The target was a DUF3240 domain-containing protein from Haliea.

Target sequence: MDELLVIMVPRELHDEMVDALMSLPDVSGFTVAAVSGFSREHSRLSLAEQVEGSRRISRFEVLHAPTQRPSLLMALASVAGRDRLRYWVQPVLESGYIGSDAAKPTLE

Starting nanobody (VHH), numbered sequentially along the chain: EVQLQASGGGLVQAGGSLRLSCAASRSLSELRQVGWYRQAPGKQRELVASIFKSGIIYYPDSVKGRFAISRDNAENTVYLQMNSLKPEDTAVYYCNTFTSDYQLFWGQGTQVTVSS

Computed backbone of the complex, before any changes:
Amino acid sequence: MDELLVIMVPRELHDEMVDALMSLPDVSGFTVAAVSGFSREHSRLSLAEQVEGSRRISRFEVLHAPTQRPSLLMALASVAGRDRLRYWVQPVLESGYIGSDAAKPTLE
Amino acid sequence: EVQLQASGGGLVQAGGSLRLSCAASRSLSELRQVGWYRQAPGKQRELVASIFKSGIIYYPDSVKGRFAISRDNAENTVYLQMNSLKPEDTAVYYCNTFTSDYQLFWGQGTQVTVSS
């Protein structure tokens, strides 16, 4: 069964995260949404993050097989460096393409 | 358009070292990432090292500590230093890059063979 990796990425790391995901041959694709992050625990964030009162966050969603999760997380950890990025994994009941199976793309 | 030329493959005994080179036809500063990949017969192509424009570097566990990627902006070349080579490192090695518009370019492969 597939899983959905959800990652909250600060704007400063958006391009680096896209680049890292694009470099992984096992990732067939992903989506990104711009969101605003709010937290009562601003004191655990950098002073710059606290000044804005909210953060511009890129929410990344990466569909993947469970066997890929460890390598996926390791590759994305290189983007965070010593910082930490909030993430979680959601189970996916079913994934696929709506339409003809005869048109299924061949991936490498 | 980016042309990539990979070189440096060869035959080496286990425990040995090789250095692969990937020469780009454009300045490395125009490239978002340069990666080294390998494909053994009957296996899927896998990423073995990436260096990103920002300077971020990634290695999978299978090569971490043994492989080192680096770049020389003056020569528009990315290197893969492969140390402590094992027979399971035998594969065709490819480099690739993508540009600011995420257009992907591959180099030709170079064979690396590690004998036991």

All structures, and the effect of every swap, were computed rather than measured.

## Trial 1: D101S

Predicted binding went up with D101S. Neither the aspartate nor the serine at this position in the binder's CDR3 held a steady contact with the target, so direct contacts did not explain the gain. Shedding a negative charge may have helped against a site containing the target's acidic Asp15, Glu16 and Asp19. The variant became the incumbent.

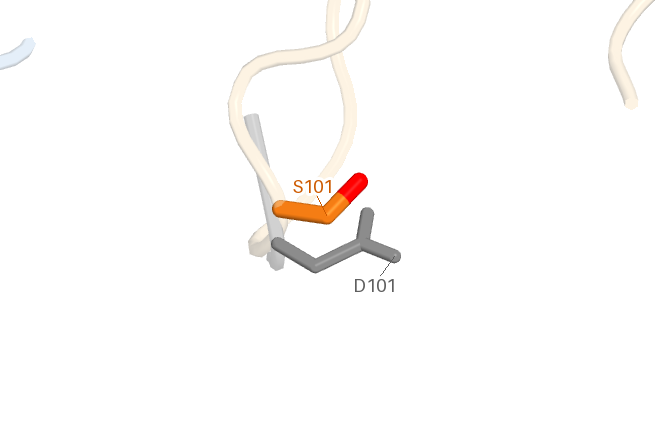
D101S, with the old side chain gray and the new one orange; target residues, blue in other close-ups, are too distant to be drawn. Throughout, dashed lines are the polar contacts of just the one model drawn; the text counts only contacts that most of the models share.

## Trial 2: Y102P

The effect of Y102P on predicted binding was strongly detrimental. The CDR3 tyrosine had rested against target Val18, Asp19 and Met22 and hydrogen-bonded to Asp19, whereas the variant could not be placed reliably. Proline lacks the aromatic ring and hydroxyl and also restricts the backbone, any of which could have mattered. The binder kept Tyr102.

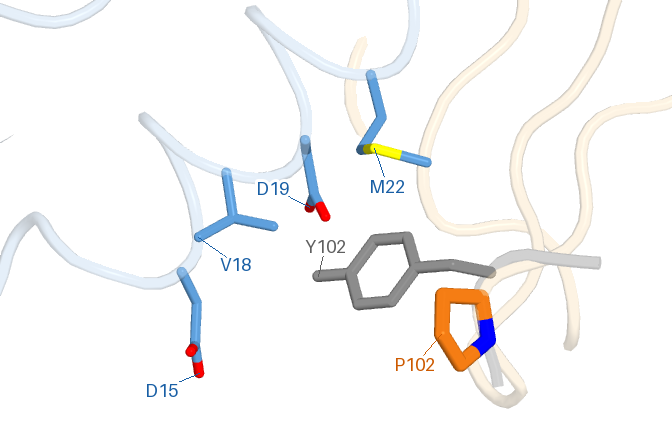
Y102P beside target Asp15, Val18, Asp19 and Met22.

## Trial 3: R32H

Against the incumbent, the R32H variant was predicted to bind far more weakly. Arg32, in the binder's CDR1, had formed a salt bridge with target Asp19, and no dependable binding mode emerged with histidine. Being shorter and mostly uncharged at neutral pH, histidine probably could not sustain that pairing. The swap was dropped.

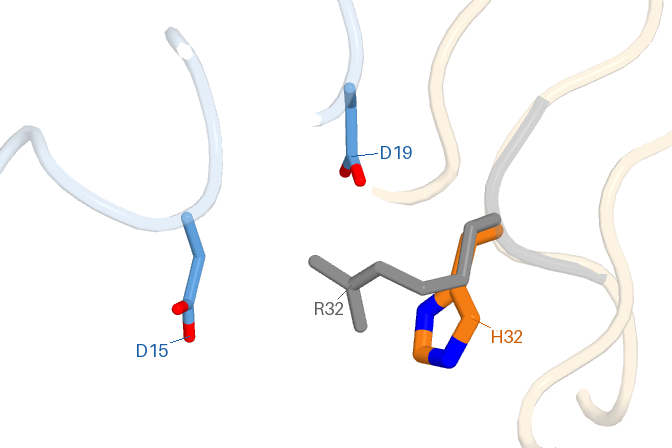
R32H laid onto the incumbent's pose, with target Asp15 and Asp19.

## Trial 4: I56Y

This trial introduced I56Y, and modelled affinity worsened sharply. The CDR2 isoleucine had lain against target Glu16 and Ser78; with tyrosine, the arrangement of the complex was uncertain. A compact aliphatic group may fit between these two helical residues where a long aromatic one cannot. The binder retained Ile56.

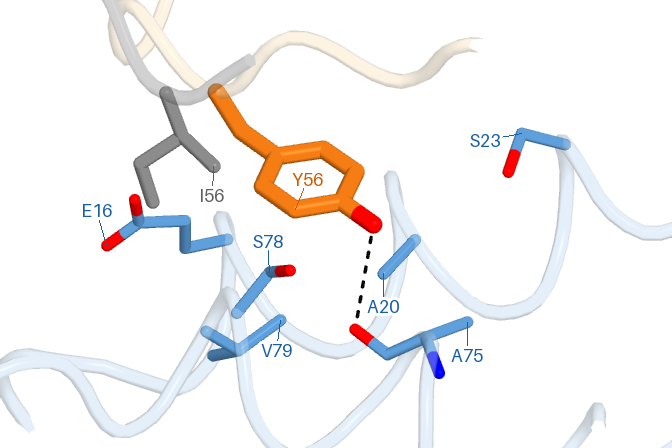
I56Y among target Glu16, Ala20, Ser23, Ala75, Ser78 and Val79.

## Trial 5: R32N

With R32N in place, predicted binding fell steeply. The variant had no well-defined position on the target and was set aside. Asparagine can donate hydrogen bonds, but it has neither the reach nor the charge with which the binder's arginine engaged target Asp19, suggesting that polarity alone was insufficient.

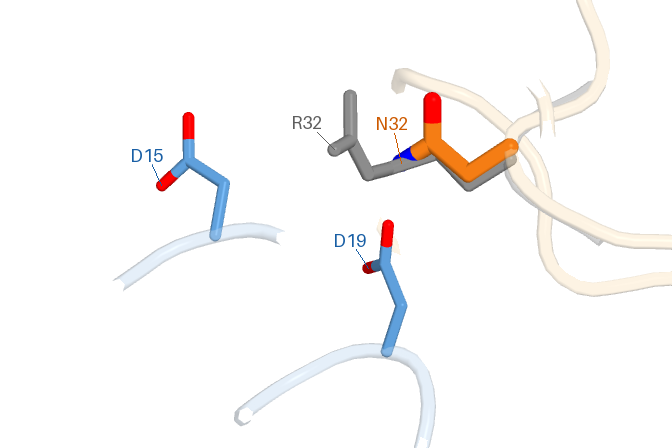
R32N superimposed on the incumbent's pose, near target Asp15 and Asp19.

## Trial 6: F52I

Computed binding went down with F52I. The CDR2 phenylalanine had covered target Asp19, Ala20 and Ser23. Isoleucine touched Glu16 and Asp19 instead, while binder Ile56 picked up a contact with target Val79. These additions apparently did not make up for the loss of a flat ring across the helix surface, and the binder kept Phe52.

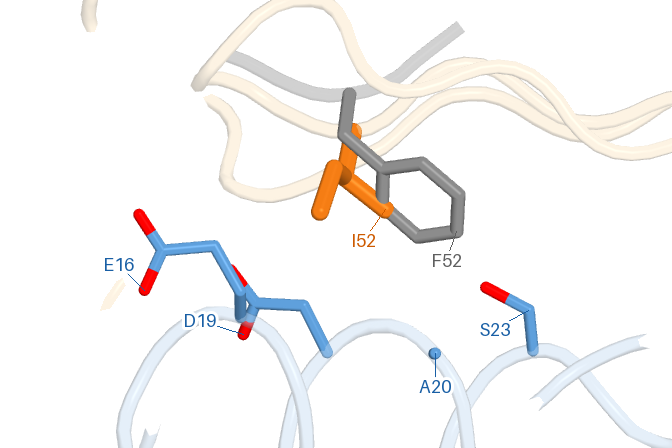
F52I with target Glu16, Asp19, Ala20 and Ser23.

## Trial 7: F52G

The predicted effect of F52G on binding was severely detrimental. Glycine removed the whole side chain that had spanned target Asp19, Ala20 and Ser23, and no credible complex was obtained. Lost packing was the likely cause, perhaps compounded by a more flexible CDR2. The incumbent stood.

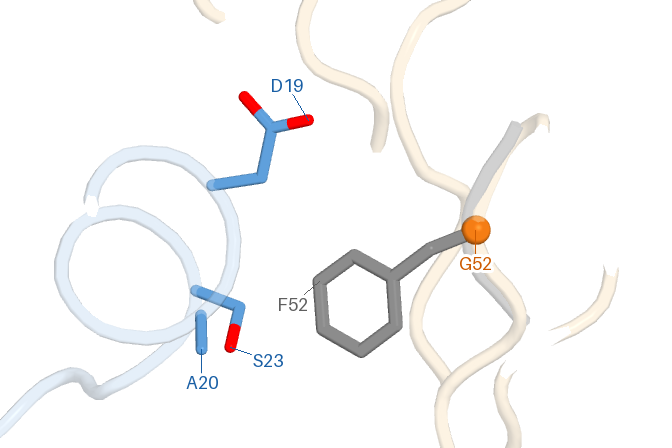
F52G laid onto the incumbent's pose, facing target Asp19, Ala20 and Ser23.

## Trial 8: S54E

The S54E variant was expected to bind much more weakly than the incumbent. The CDR2 serine had only grazed target Glu16. Glutamate would put a larger, negative group beside that acidic residue, so repulsion or crowding was plausible, although the variant's placement was too uncertain to show either. The serine stayed.

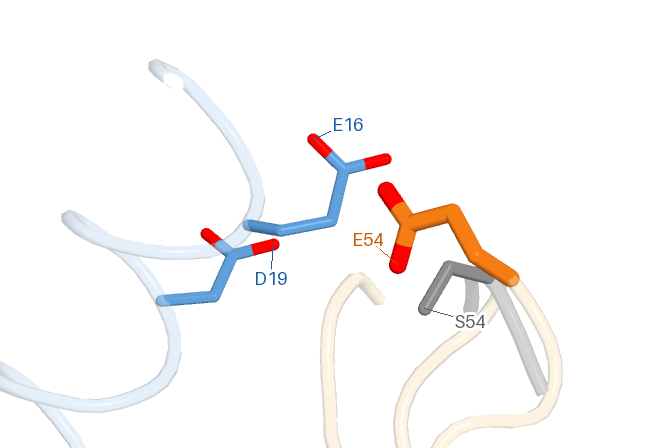
S54E overlaid on the incumbent's pose, with target Glu16 and Asp19.

## Trial 9: F52M

The swap was F52M, and predicted affinity worsened. Methionine reached target Glu16, Asp19 and Ala20 but not Ser23, which also lost its contact with binder Gln33. As with isoleucine, a hydrophobic replacement preserved a defined complex yet seemed to cover this helix less well than the ring. It was not carried forward.

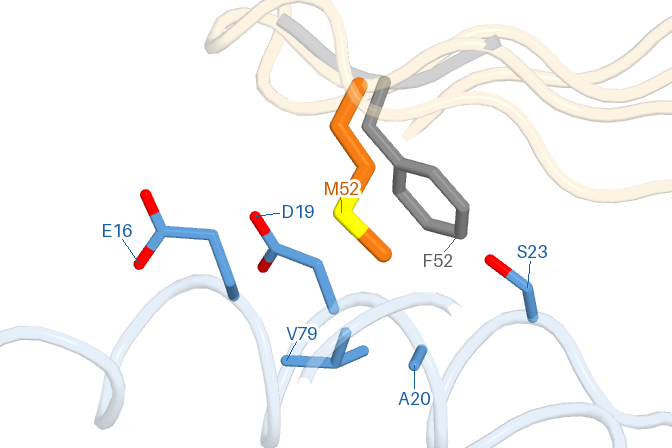
F52M beside target Glu16, Asp19, Ala20, Ser23 and Val79.

## Trial 10: Y102G

With Y102G in place, modelled binding fell a long way. Glycine offered nothing to replace the tyrosine's packing against target Val18, Asp19 and Met22 or its hydrogen bond, and the binding mode was unresolved. Since flexible glycine and rigid proline both fared badly, the missing side chain was the simplest explanation. The tyrosine was again retained.

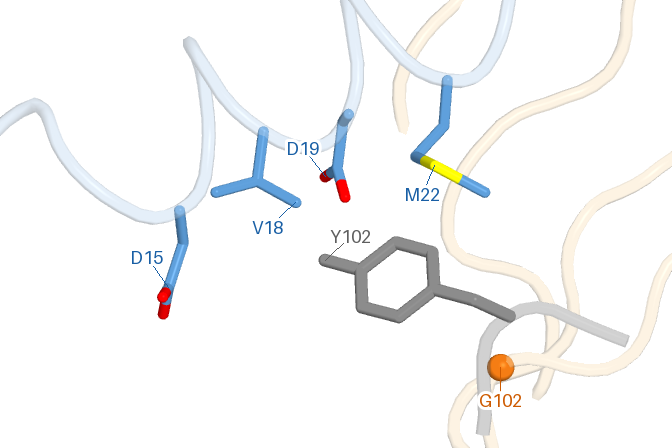
Y102G laid onto the incumbent's pose, with target Asp15, Val18, Asp19 and Met22.

## Trial 11: Y58W

Predicted binding went down sharply with Y58W. The CDR2 tyrosine had sat against target Met74, Ala75 and Ser78, on the site's other helix, and the variant lacked a reliable orientation. Tryptophan is also aromatic, so its extra bulk or the loss of the hydroxyl may have been responsible. The swap was discarded.

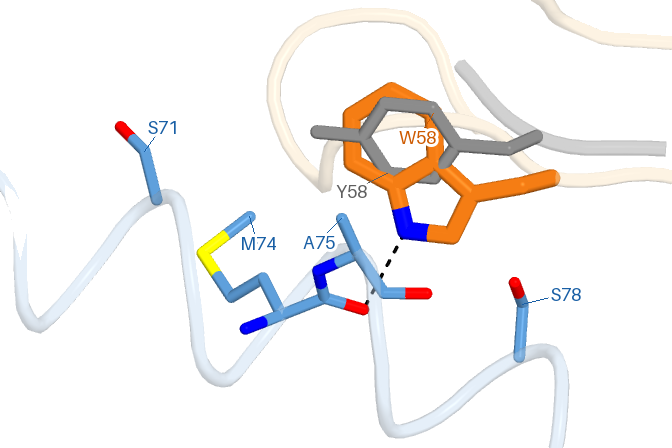
Y58W near target Ser71, Met74, Ala75 and Ser78.

## Trial 12: R32D

The effect of R32D on computed binding was highly detrimental. The swap replaced the positive partner of target Asp19 with a like charge, and no trustworthy complex resulted. Repulsion may have contributed, but the similar results with histidine and asparagine suggested that losing arginine's salt bridge was enough. The incumbent was unchanged.

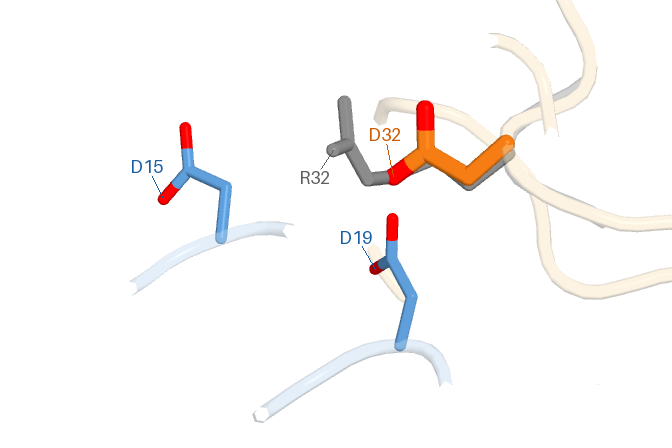
R32D superimposed on the incumbent's pose, beside target Asp15 and Asp19.

## Trial 13: Q33M

The Q33M variant and the incumbent were predicted to bind about equally well. At this CDR1 position, glutamine and methionine both leaned on target Ser23. They are flexible and similar in length, so the amide seemed dispensable for that contact. With no clear gain, glutamine remained.

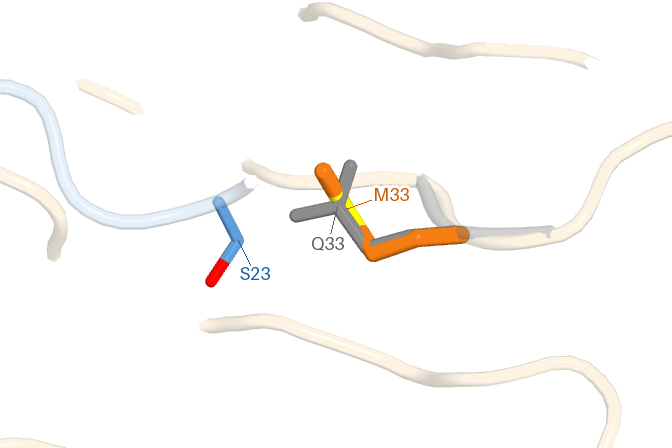
Q33M next to target Ser23.

## Trial 14: F52S

This trial introduced F52S, and expected affinity worsened greatly. A small polar serine presumably could not replace the ring over target Asp19, Ala20 and Ser23, and the variant had no settled placement. Together with glycine, isoleucine and methionine, it pointed to a need for hydrophobic bulk here. The binder kept its phenylalanine.

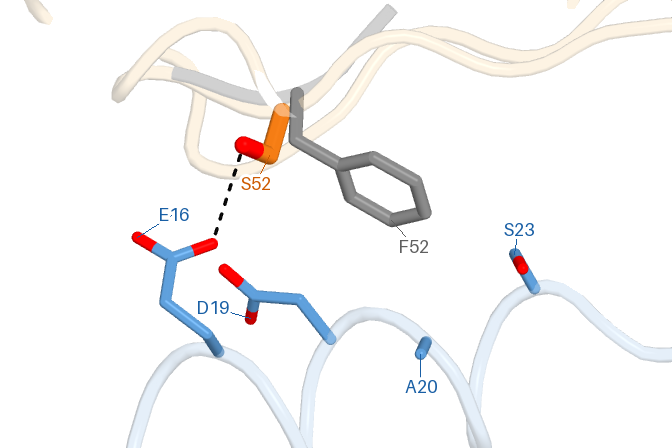
F52S with target Glu16, Asp19, Ala20 and Ser23.

## Trial 15: Q33H

With Q33H in place, predicted binding rose. Histidine met target Ser23 just as glutamine had, so no new contact accounted for the gain. Its compact, rigid ring may have fitted there better than a flexible chain. The variant, now carrying D101S+Q33H, became the incumbent.

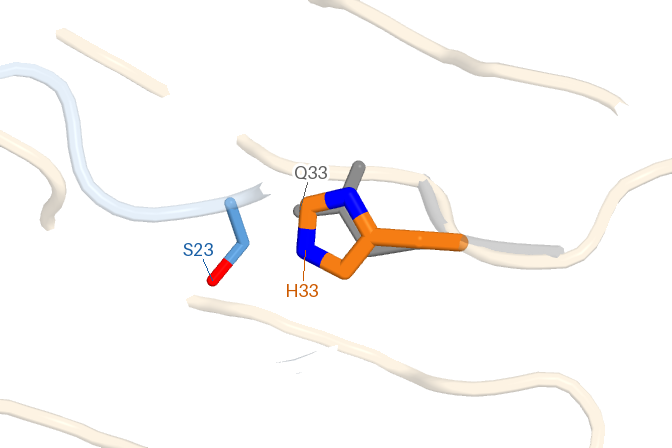
Q33H beside target Ser23.

## Trial 16: H33Y

Modelled binding went down steeply with H33Y. Tyrosine still touched target Ser23, so the contacts left the loss unexplained. One possibility was that the larger ring fitted poorly in a space that accepted glutamine, methionine and histidine. The binder retained His33.

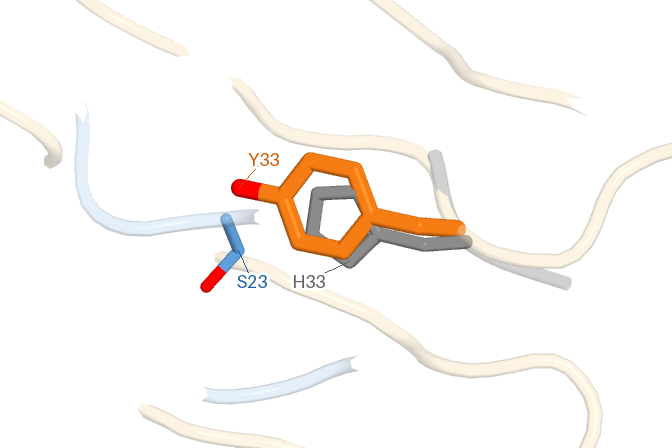
H33Y with target Ser23.

## Final design and target preferences

The best design overall was D101S+Q33H. It was predicted to bind far better than the starting nanobody, with moderate confidence in the modelled interface.

Final sequence: EVQLQASGGGLVQAGGSLRLSCAASRSLSELRHVGWYRQAPGKQRELVASIFKSGIIYYPDSVKGRFAISRDNAENTVYLQMNSLKPEDTAVYYCNTFTSSYQLFWGQGTQVTVSS

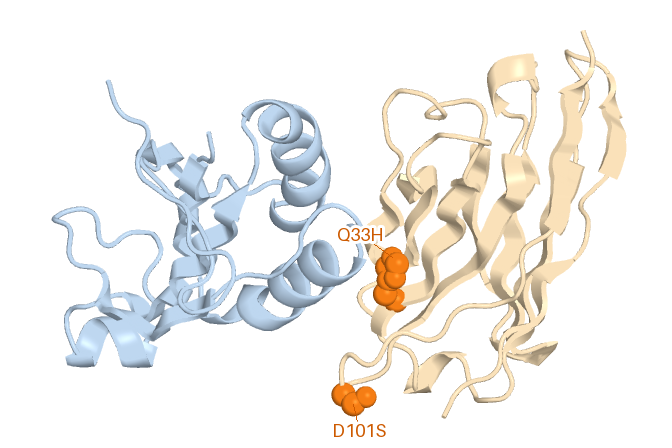
The whole final complex, with the target pale blue, the binder pale orange and the side chains that differ from the start as orange spheres.

The predictions favored a binder centered on the target helix bearing Asp19 and Ser23. In the binder, this meant a long, positive Arg32 to pair with target Asp19, an aromatic Tyr102 to hydrogen-bond to the same residue while covering target Val18 and Met22, and a flat, hydrophobic Phe52 across target Asp19, Ala20 and Ser23. Against the other helix, binder Ile56 and Tyr58 were preferred to the larger residues tried. Binder Tyr37, Asp61 and Phe98 also contacted the target but were never varied.

The predicted gains came from histidine at binder position 33 and from serine in place of aspartate at 101, neither of which acquired a new contact partner. The predictions argued against acidic residues at binder positions 32, 54 and 101, against bulkier rings at 33, 56 and 58, and against giving up the arginine at 32 or the aromatic side chains at 52 and 102.